The target was tRNA (Adenine22-N1)-methyltransferase from Negativicoccus succinicivorans.

Target sequence: MPDGAAPSVTLSPRLQTVADAVPVCDTVADIGSDHGYVSLYLLEKKRARHVIVSDLRKGPLATARQNFCRTQCSAQADFRLGSGLEILQADEADGIILAGMGGPLMRELLQARPEVYQKLAFIILQPMTGQALLRRSLRELGLKIDREWLCEEGKHLYEIIRVVPGTQNLPEELAAVGPYLWESRAPMLARHLQRLIQRAQAHRNGLLHAKERSAARQVELYSLEKHIAQWKEMLQQCESER

Starting minibinder sequence: DEDAQLALYDPLERAWVATLKEQGREIWRRRGLSDAEFDRAYRRVASSSGGIDKRAQFDDPEDFADALLR

Structure prediction before any mutation:
């Protein structure tokens, strides 16, 4: 086994948060790994004994292989060209990483291979978009949120979600916010709530100025006003608690 | 077309993509750039793989407008 040498790559804040979310385990698969940096970090820090590095694209996967060849970790890595969870057999990995994708794609990838994902001890999700939709889908997938993180990187605020087997009820007002982010009063939660409010206010203003005057529009306006009020109350609580 | 996938997203996220487009175009106008130039840059991003992610992740239309220039 190669010794745990100092990391050969510095991770961006987003990827560092993804890596930190991975529990100590035997085998983890990085799906759509890009250049393999997270997996290399996990091996070098001895967070995992083995990694499966996959990407649909030959170029990024070839770069990942080259990055590992410059280290003492290459014997602990298996590189697989393929889409989503198709590159895994059931019981082969303790967990997986799905990062840098939209929420609907993550749901689709999981739904395509239930015999694989249902055996995993954990899944690390970093959805670029569609976070509320993804959170709402977890119950039907047999998954529950174990922990969540917010991560600033430049002008972006990323959400990282660790899910595990189980069932949980998700209050509707927490789907976009994140139930663990709210419960734990996560760092940057106020910024997260502010952006949700801003986006809802922009949409409401657009609906108020549109020519359409349908009953469907009135229902949508009512729902938006309810969400804005709920999120503003949550923001006030967050700010008053310090 | 990644925009066909927008139907899978919540109305609020779809509306935000529309807001970024509208305000981004106005920002380019203020900078002396044409609507045709904006529309070309926007279509390049919107038609790309992950086009929704490349747009909806921005919290500030100014930052989105700047990103389209690259």
């Amino acid at each position: 086994m190669p010794d745990g040498a100092a990391p050969s790559v510095t991770l961006s804040p987003r990827l560092q948060t993804v890596a930190d979310a991975v529990p100590v385990c035997d085998t983890v698969a990085d799906i759509g790994s890009d250049h393999g940096y997270v997996s290399l970090y996990l091996l070098e820090k001895k967070r995992a004994r083995h990694v499966i590095v996959s990407d649909l694209r030959k170029g990024p996967l070839a770069t990942a292989r080259q990055n590992f060849c410059r280290t003492q970790c290459s014997a602990q890595a298996d590189f697989r060209l393929g889409s989503g969870l198709e590159i895994l057999q059931a019981d082969e990995a303790d967990g997986i990483i799905l990062a840098g994708m939209g929420g609907p794609l993550m749901r689709e990838l999981l739904q395509a291979r239930p015999e694989v994902y249902q055996k995993l001890a954990f899944i690390i999700l970093q959805p670029m978009t569609g976070q509320a939709l993804l959170r709402r889908s977890l119950r039907e997938l047999g998954l529950k949120i174990d922990r969540e993180w917010l991560c600033e990187e430049g002008k972006h605020l990323y959400e990282i979600i660790r899910v595990v087997p189980g069932t949980q009820n998700l209050p509707e007002e927490l789907a976009a916010v994140g139930p663990y982010l709210w419960e734990s009063r996560a760092p940057m939660l106020a910024r997260h709530l502010q952006r949700l409010i801003q986006r809802a206010q922009a949409h409401r203003n657009g609906l108020l100025h549109a020519k359409e005057r349908s009953a469907a529009r009135q229902v949508e306006l009512y729902s938006l006003e309810k969400h804005i009020a709920q999120w503003k109350e949550m923001l006030q609580q967050c700010e008053s608690e310090r | 077309d990644e925009d066909a996938q927008l139907a899978l997203y919540d109305p609020l996220e779809r509306a935000w993509v529309a807001t970024l487009k509208e305000q981004g175009r106005e920002i380019w106008r203020r900078r002396g750039l044409s609507d045709a130039e904006f529309d070309r840059a926007y279509r390049r991003v919107a038609s790309s793989s992950g086009g929704i992610d490349k747009r909806a992740q921005f919290d500030d239309p100014e930052d989105f407008a700047d990103a389209l220039l690259r």

Every structure described here was computed, and every statement about binding rests on a prediction rather than a measurement.

With glutamine in place of Glu13, in its second helix, the binder was predicted to hold the target more tightly than the starting design did. The glutamate had formed a hydrogen bond to the backbone of the target's Gly130, whereas the glutamine rested against the target's Thr129 and Arg199. The binder's Asp10 took over the bond to Gly130, giving up a salt bridge with Arg136. The binder's Leu6 also reached Thr129, while its Leu8 and Asp53 lost contacts with Pro104 and Gly102, respectively. A neutral side chain may have been easier to bury here than a carboxylate. This variant became the parent, the design on which further substitutions were made.

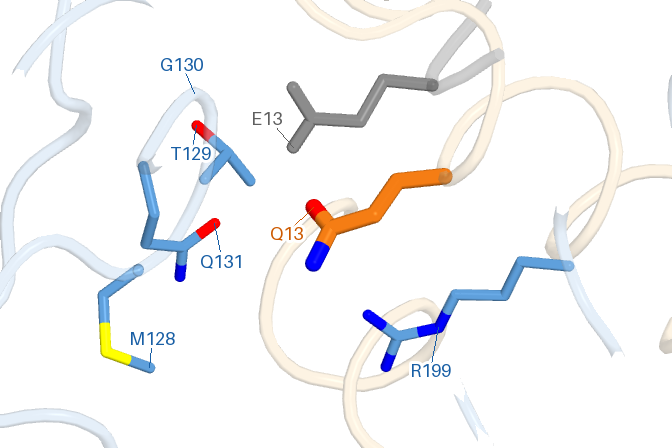
Glutamine (orange) in place of the binder's Glu13 (gray), with target residues including Thr129, Gly130 and Arg199 in blue. Dashes in these pictures mark polar contacts in a single prediction; the text counts only contacts that most of the models share.

Carrying methionine in place of Gln57, in the binder's fourth helix, the modelled complex appeared far less stable than the parent's. The glutamine had formed a hydrogen bond to the backbone of the target's Met128 and lain against His156 and Tyr158. Methionine kept the contacts with His156, including a main-chain hydrogen bond, but lost the other two. It is similar in length to glutamine but has no amide, which suggested that the polar tip mattered.

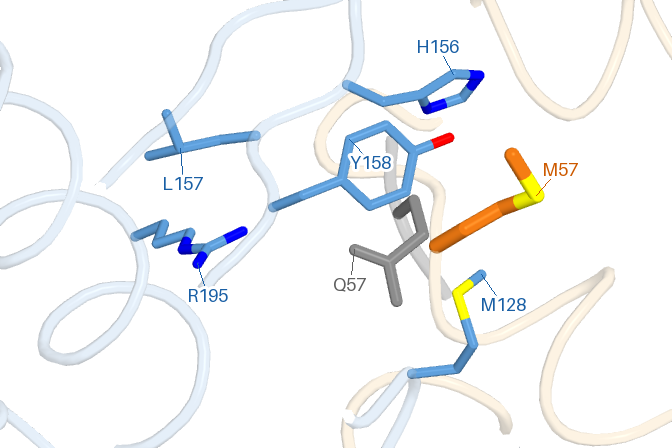
Methionine in place of Gln57, near the target's Met128, His156 and Tyr158.

For tyrosine in place of Asp59, in a loop of the binder, the predicted effect on binding was strongly unfavorable. The aspartate had formed salt bridges with the target's Arg191 and Arg199 and packed against Arg195. The variant could not be placed reliably on the target, but a bulky, neutral ring was probably a poor replacement for a compact anion among three arginines.

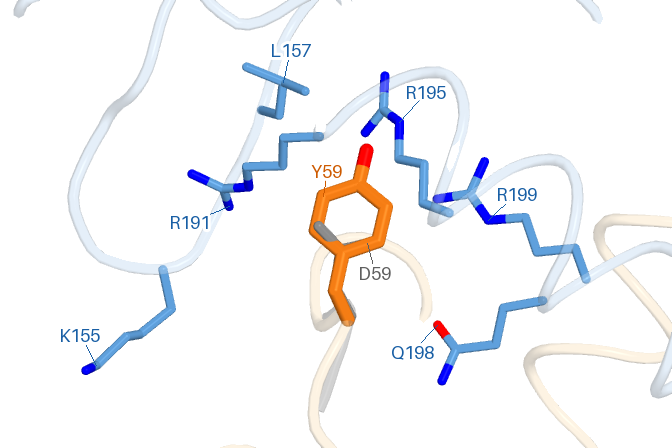
Tyrosine in place of Asp59, overlaid on the parent's pose beside the target's Arg191, Arg195 and Arg199.

When alanine was put in place of Asp10, in the loop before the second helix, the binder became a much looser partner in the prediction. The aspartate had sat against the target's Gly130 and formed a hydrogen bond to its backbone. A methyl group cannot supply such a bond, which may be why no dependable model of the complex emerged.

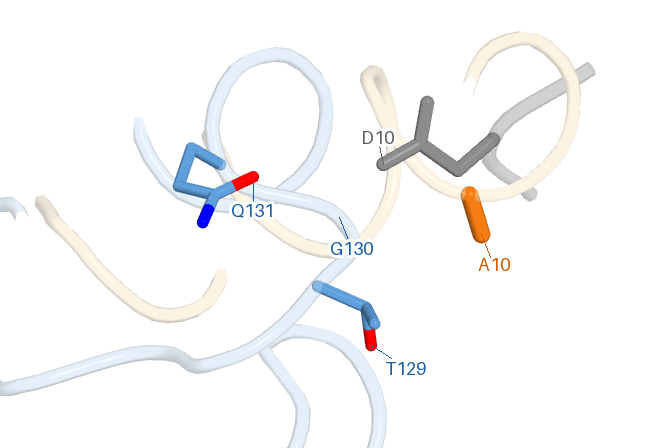
Alanine in place of Asp10, superimposed on the parent's pose near the target's Thr129, Gly130 and Gln131.

With glutamate in place of Tyr9, in the first helix, the binder was expected to bind far more loosely. The tyrosine had covered the target's Pro104, Thr129 and Gly130 and formed a hydrogen bond to Thr129. Glutamate touched only Pro104 and Leu133, both nonpolar and ill suited to a charge. The binder's Gln13 gained hydrogen bonds to Gly130 and Gln131, but these apparently did not make up for the missing ring.

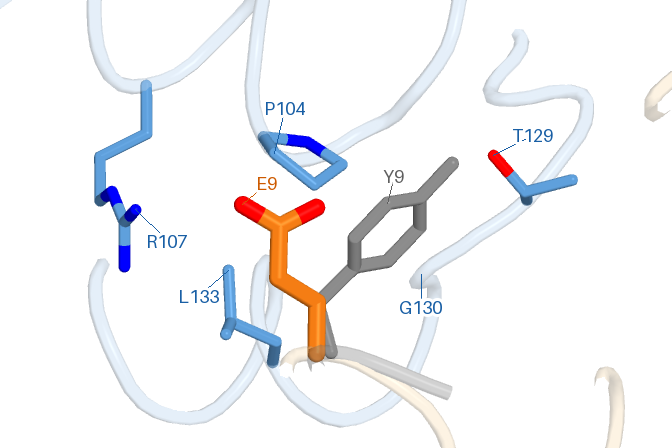
Glutamate in place of Tyr9, with the target's Pro104, Thr129, Gly130 and Leu133.

Carrying aspartate in place of Gln57, the complex was computed to be much less stable, and its geometry remained uncertain. Aspartate is shorter than glutamine and normally cannot donate a hydrogen bond from its side chain. It was therefore unlikely to reproduce the parent's reach to the target's Met128 backbone and Tyr158.

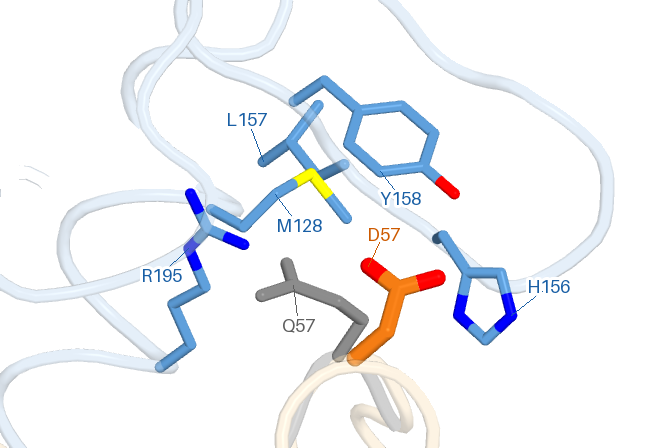
Aspartate in place of Gln57, laid onto the parent's pose near the target's Met128, His156 and Tyr158.

For leucine in place of Gln13, the predicted effect on binding was favorable. The glutamine had packed against the target's Thr129 and Arg199, while leucine touched only Thr129, and the binder's Tyr9 lost its hydrogen bond to that threonine. The contacts alone thus did not explain the gain. Possibly a nonpolar side chain of moderate size was cheaper to bury, and leucine also suits a helix well. This variant became the new parent.

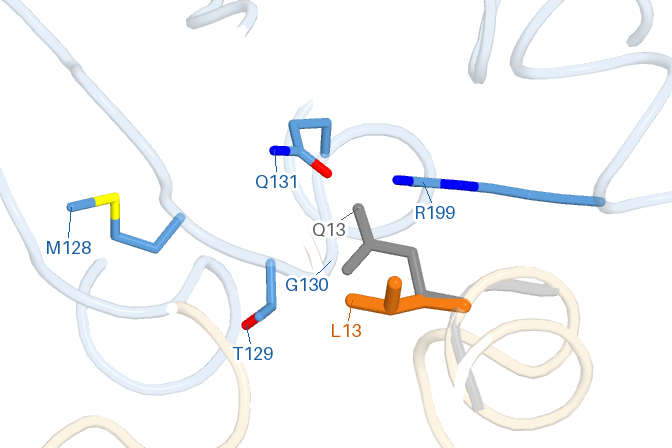
Leucine in place of Gln13, with the target's Thr129, Gly130 and Arg199.

When methionine was put in place of Leu6, in the first helix, the binder was predicted to be a far looser partner and had no well-defined position on the target. The leucine had only grazed the target's Thr129, so its interface contacts offered little explanation for so large a loss.

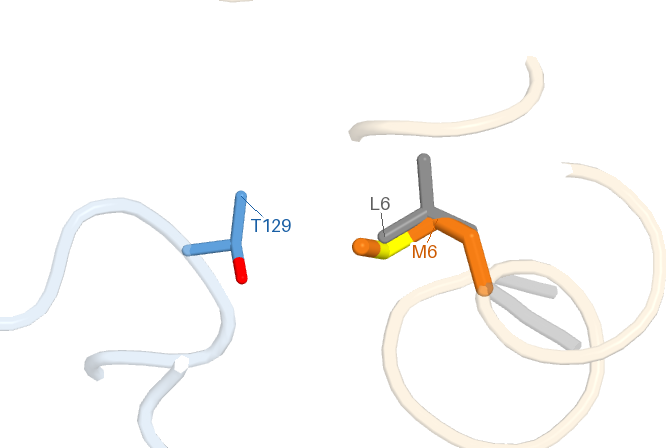
Methionine in place of Leu6, shown with the target's Thr129.

With tryptophan in place of Phe58, in the loop after the fourth helix, the modelled binding was much weaker than the parent's. Both rings lay against the target's Lys155, and the binder's Tyr9 even recovered its hydrogen bond to Thr129. The larger ring found no new partner, but the contacts gave no clear reason for the decline.

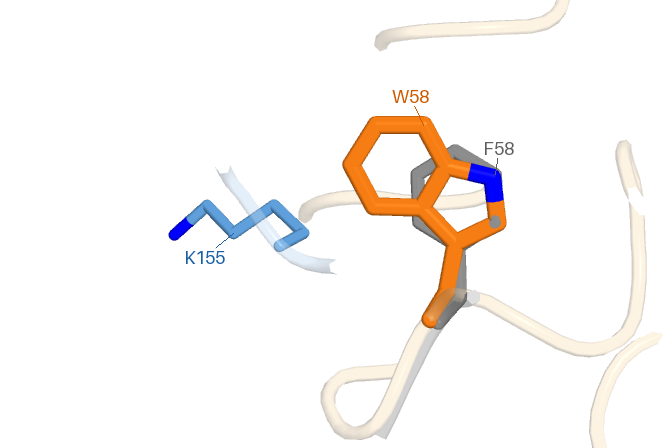
Tryptophan in place of Phe58, beside the target's Lys155.

Carrying isoleucine in place of Thr19, in the second helix, the complex appeared far less stable in the prediction, which settled on no trustworthy arrangement. The threonine had made only marginal contact with the target's Ala202. Exchanging its hydroxyl for a larger nonpolar group was costly for reasons that this contact did not reveal.

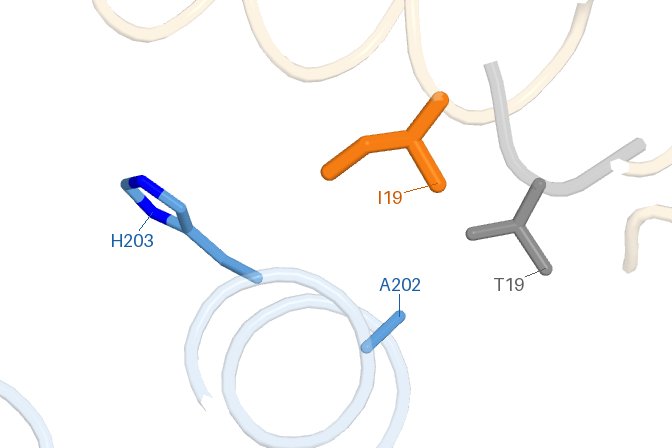
Isoleucine in place of Thr19, near the target's Ala202 and His203.

For valine in place of Leu12, also in the second helix, the computed outcome was strongly unfavorable. Leucine had packed against the target's Arg199, Ala200 and Trp231. The shorter valine kept the first two and touched His203, but no longer reached Trp231. Nearby, the binder's Asp10 lost its hold on Gly130 and Pro11 left His203, although Tyr9 and Leu13 gained contacts. Leucine's particular length and shape seemed to seat this part of the binder.

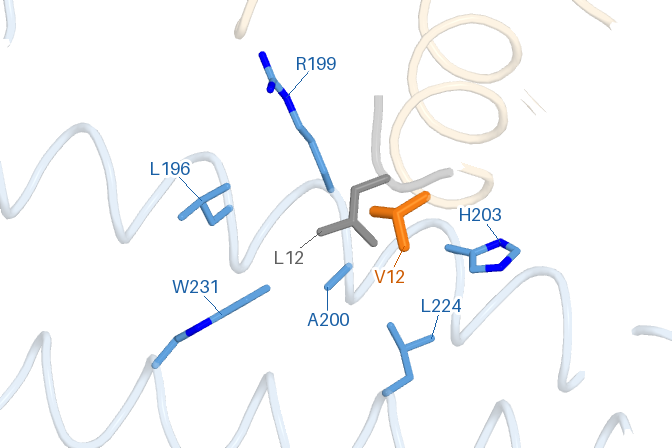
Valine in place of Leu12, with the target's Arg199, Ala200, His203 and Trp231.

When serine was put in place of Gln57, the binder was expected to be a much looser partner, and no convincing pose was obtained. In the Leu13 parent, the glutamine simply packed against the target's His156, without the earlier bond to Met128. Serine is polar but may have been too short to preserve that packing, suggesting that polarity alone was insufficient.

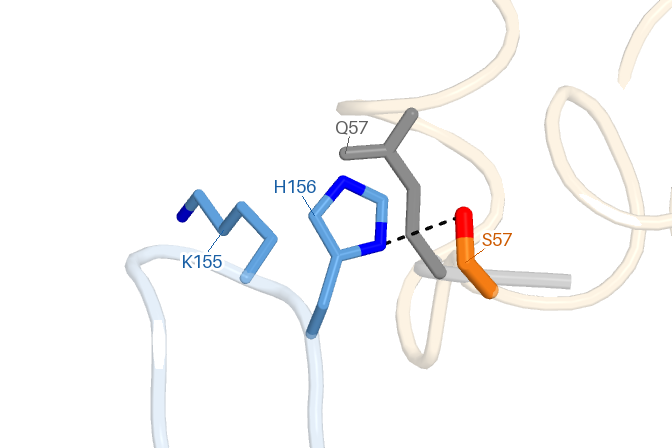
Serine in place of Gln57, near the target's Lys155 and His156.

With tyrosine in place of Leu13, the binder was predicted to bind far more weakly, and its placement was unreliable. Leucine had fitted against the target's Thr129. Since glutamate, glutamine and leucine had all been accommodated here, the rigid aromatic ring was plausibly too large for the space.

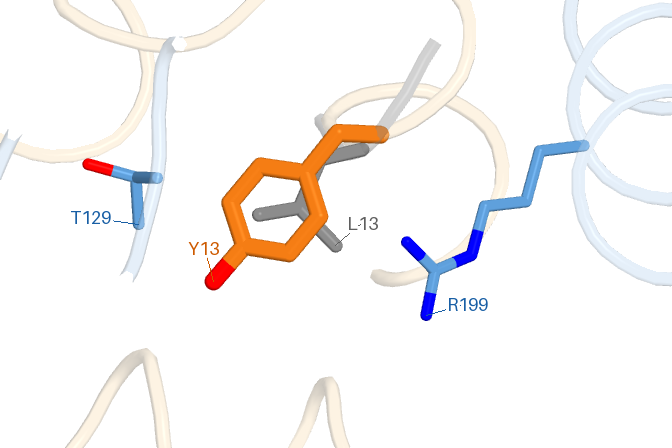
Tyrosine in place of Leu13, overlaid on the parent's pose with the target's Thr129 and Arg199.

Carrying asparagine in place of Asp10, the complex was computed to be much less stable and could not be modelled with confidence. Asparagine keeps the size of aspartate but loses its charge, and is a weaker hydrogen-bond acceptor. Together with the alanine result, this suggested that the contact with the backbone of the target's Gly130 depended on the carboxylate.

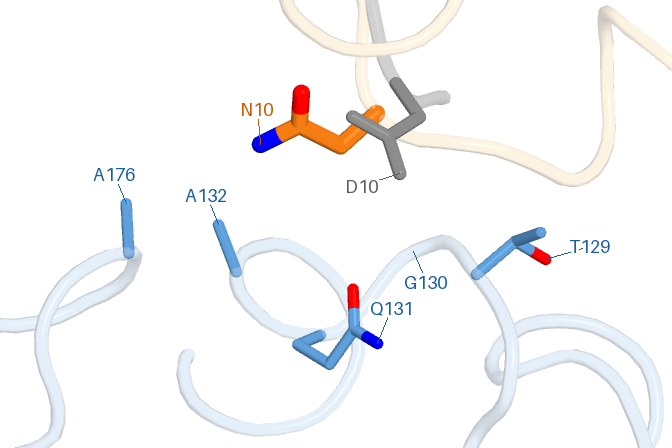
Asparagine in place of Asp10, superimposed on the parent's pose near the target's Thr129, Gly130 and Gln131.

For tryptophan in place of Asp59, the prediction was strongly unfavorable and yielded no credible pose. In this parent, the aspartate formed a salt bridge with the target's Arg191, packed against Arg195 and made a main-chain hydrogen bond to Gln198. Like tyrosine, tryptophan removed the charge and added bulk, and either change could have disrupted this arrangement.

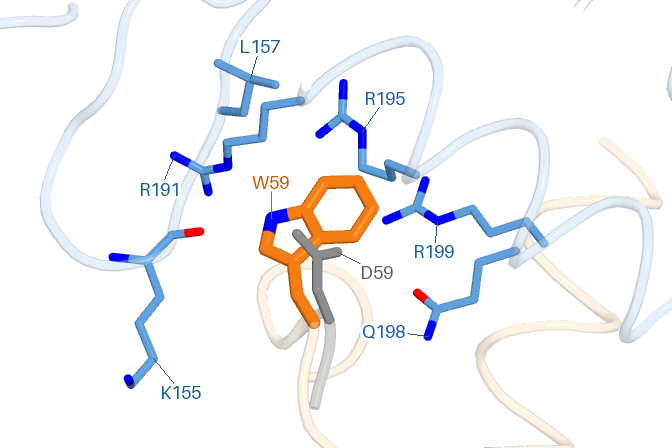
Tryptophan in place of Asp59, laid onto the parent's pose among the target's Arg191, Arg195, Gln198 and Arg199.

When phenylalanine was put in place of Leu12, the binder was predicted to be a far looser partner, with no secure position on the target. The ring may not have fitted the space that leucine filled beside the target's Arg199, Ala200 and Trp231. As the smaller valine had also fared badly, this site appeared to select for shape as well as nonpolar character.

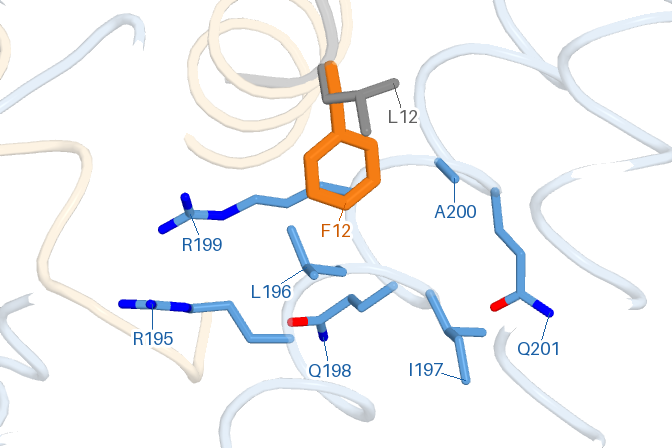
Phenylalanine in place of Leu12, overlaid on the parent's pose near the target's Leu196, Arg199 and Ala200.

With glutamate in place of Asp59, the computed binding was much weaker and the pose was again uncertain. Glutamate retained the negative charge, so charge alone was not enough. Its extra methylene may have prevented the loop from pairing with the target's Arg191 while keeping the main-chain bond to Gln198.

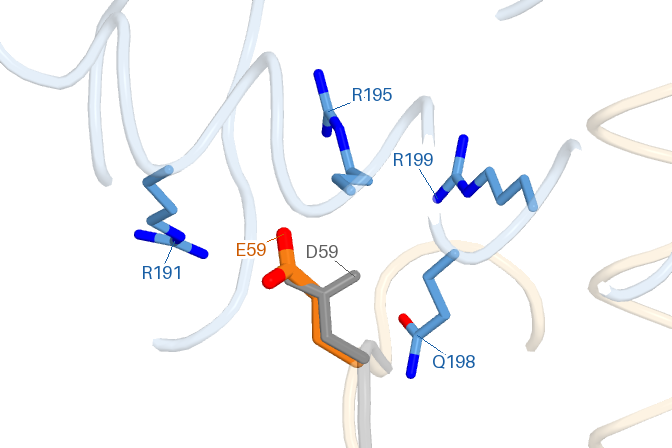
Glutamate in place of Asp59, superimposed on the parent's pose beside the target's Arg191, Arg195 and Gln198.

Carrying glycine in place of Gln57, the complex appeared far less stable in the prediction, and no reliable structure resulted. Glycine left no side chain to rest against the target's His156 and may also have loosened the binder's fourth helix. Taken with methionine, aspartate and serine, it pointed to a need for both the length and the amide of glutamine.

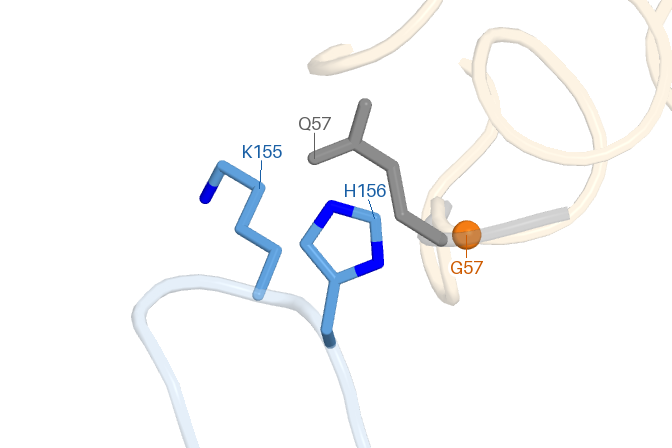
Glycine in place of Gln57, laid onto the parent's pose near the target's Lys155 and His156.

The best design overall differed from the start only by leucine in place of Glu13, reached by way of glutamine. It was predicted to bind far better than the starting design, and its interface was modelled with confidence.

Final sequence: DEDAQLALYDPLLRAWVATLKEQGREIWRRRGLSDAEFDRAYRRVASSSGGIDKRAQFDDPEDFADALLR

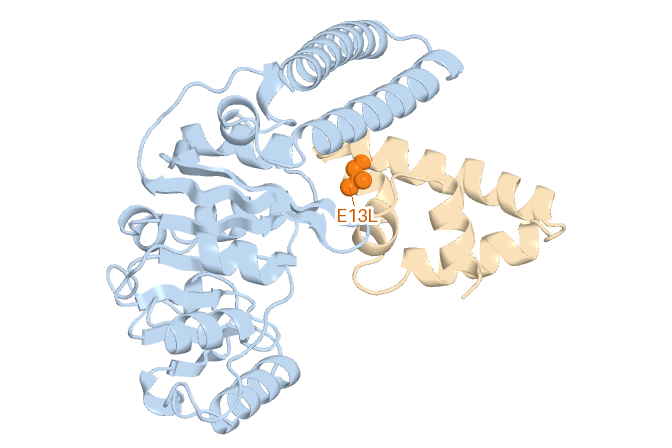
The whole final complex, with the target in pale blue, the binder in pale orange and the substituted Leu13 as orange spheres.

The predictions favored a binder with closely fitted side chains in two regions. In the first, the binder's Tyr9 laid an aromatic ring over the target's Pro104 and Gly130, and Asp10 offered a carboxylate to the Gly130 backbone. Leu12 filled the space beside the target's Arg199, Ala200 and Trp231, and position 13 did best with a medium-sized nonpolar residue against Thr129. The binder's Pro11, Ala15 and Trp16 extended this surface along the target helix bearing Gln198 to His203, although they were not varied.

In the second region, the predictions favored glutamine at binder position 57 against the target's His156, phenylalanine at 58 against Lys155, and a short acidic side chain at 59 beside Arg191 and Arg195. Further contacts, also untested, joined the binder's Asp53 to Met128, its Ala56 main chain to Arg199 and its Asp63, through a salt bridge, to Lys155.

The predictions argued against aromatic rings at binder positions 12, 13 and 59, against glutamate at 9, and against removing the charge at 10 or shortening the side chains at 12 and 57. Even conservative exchanges, such as glutamate for Asp59 or tryptophan for Phe58, were heavily disfavored, as were the changes tried at the peripheral Leu6 and Thr19.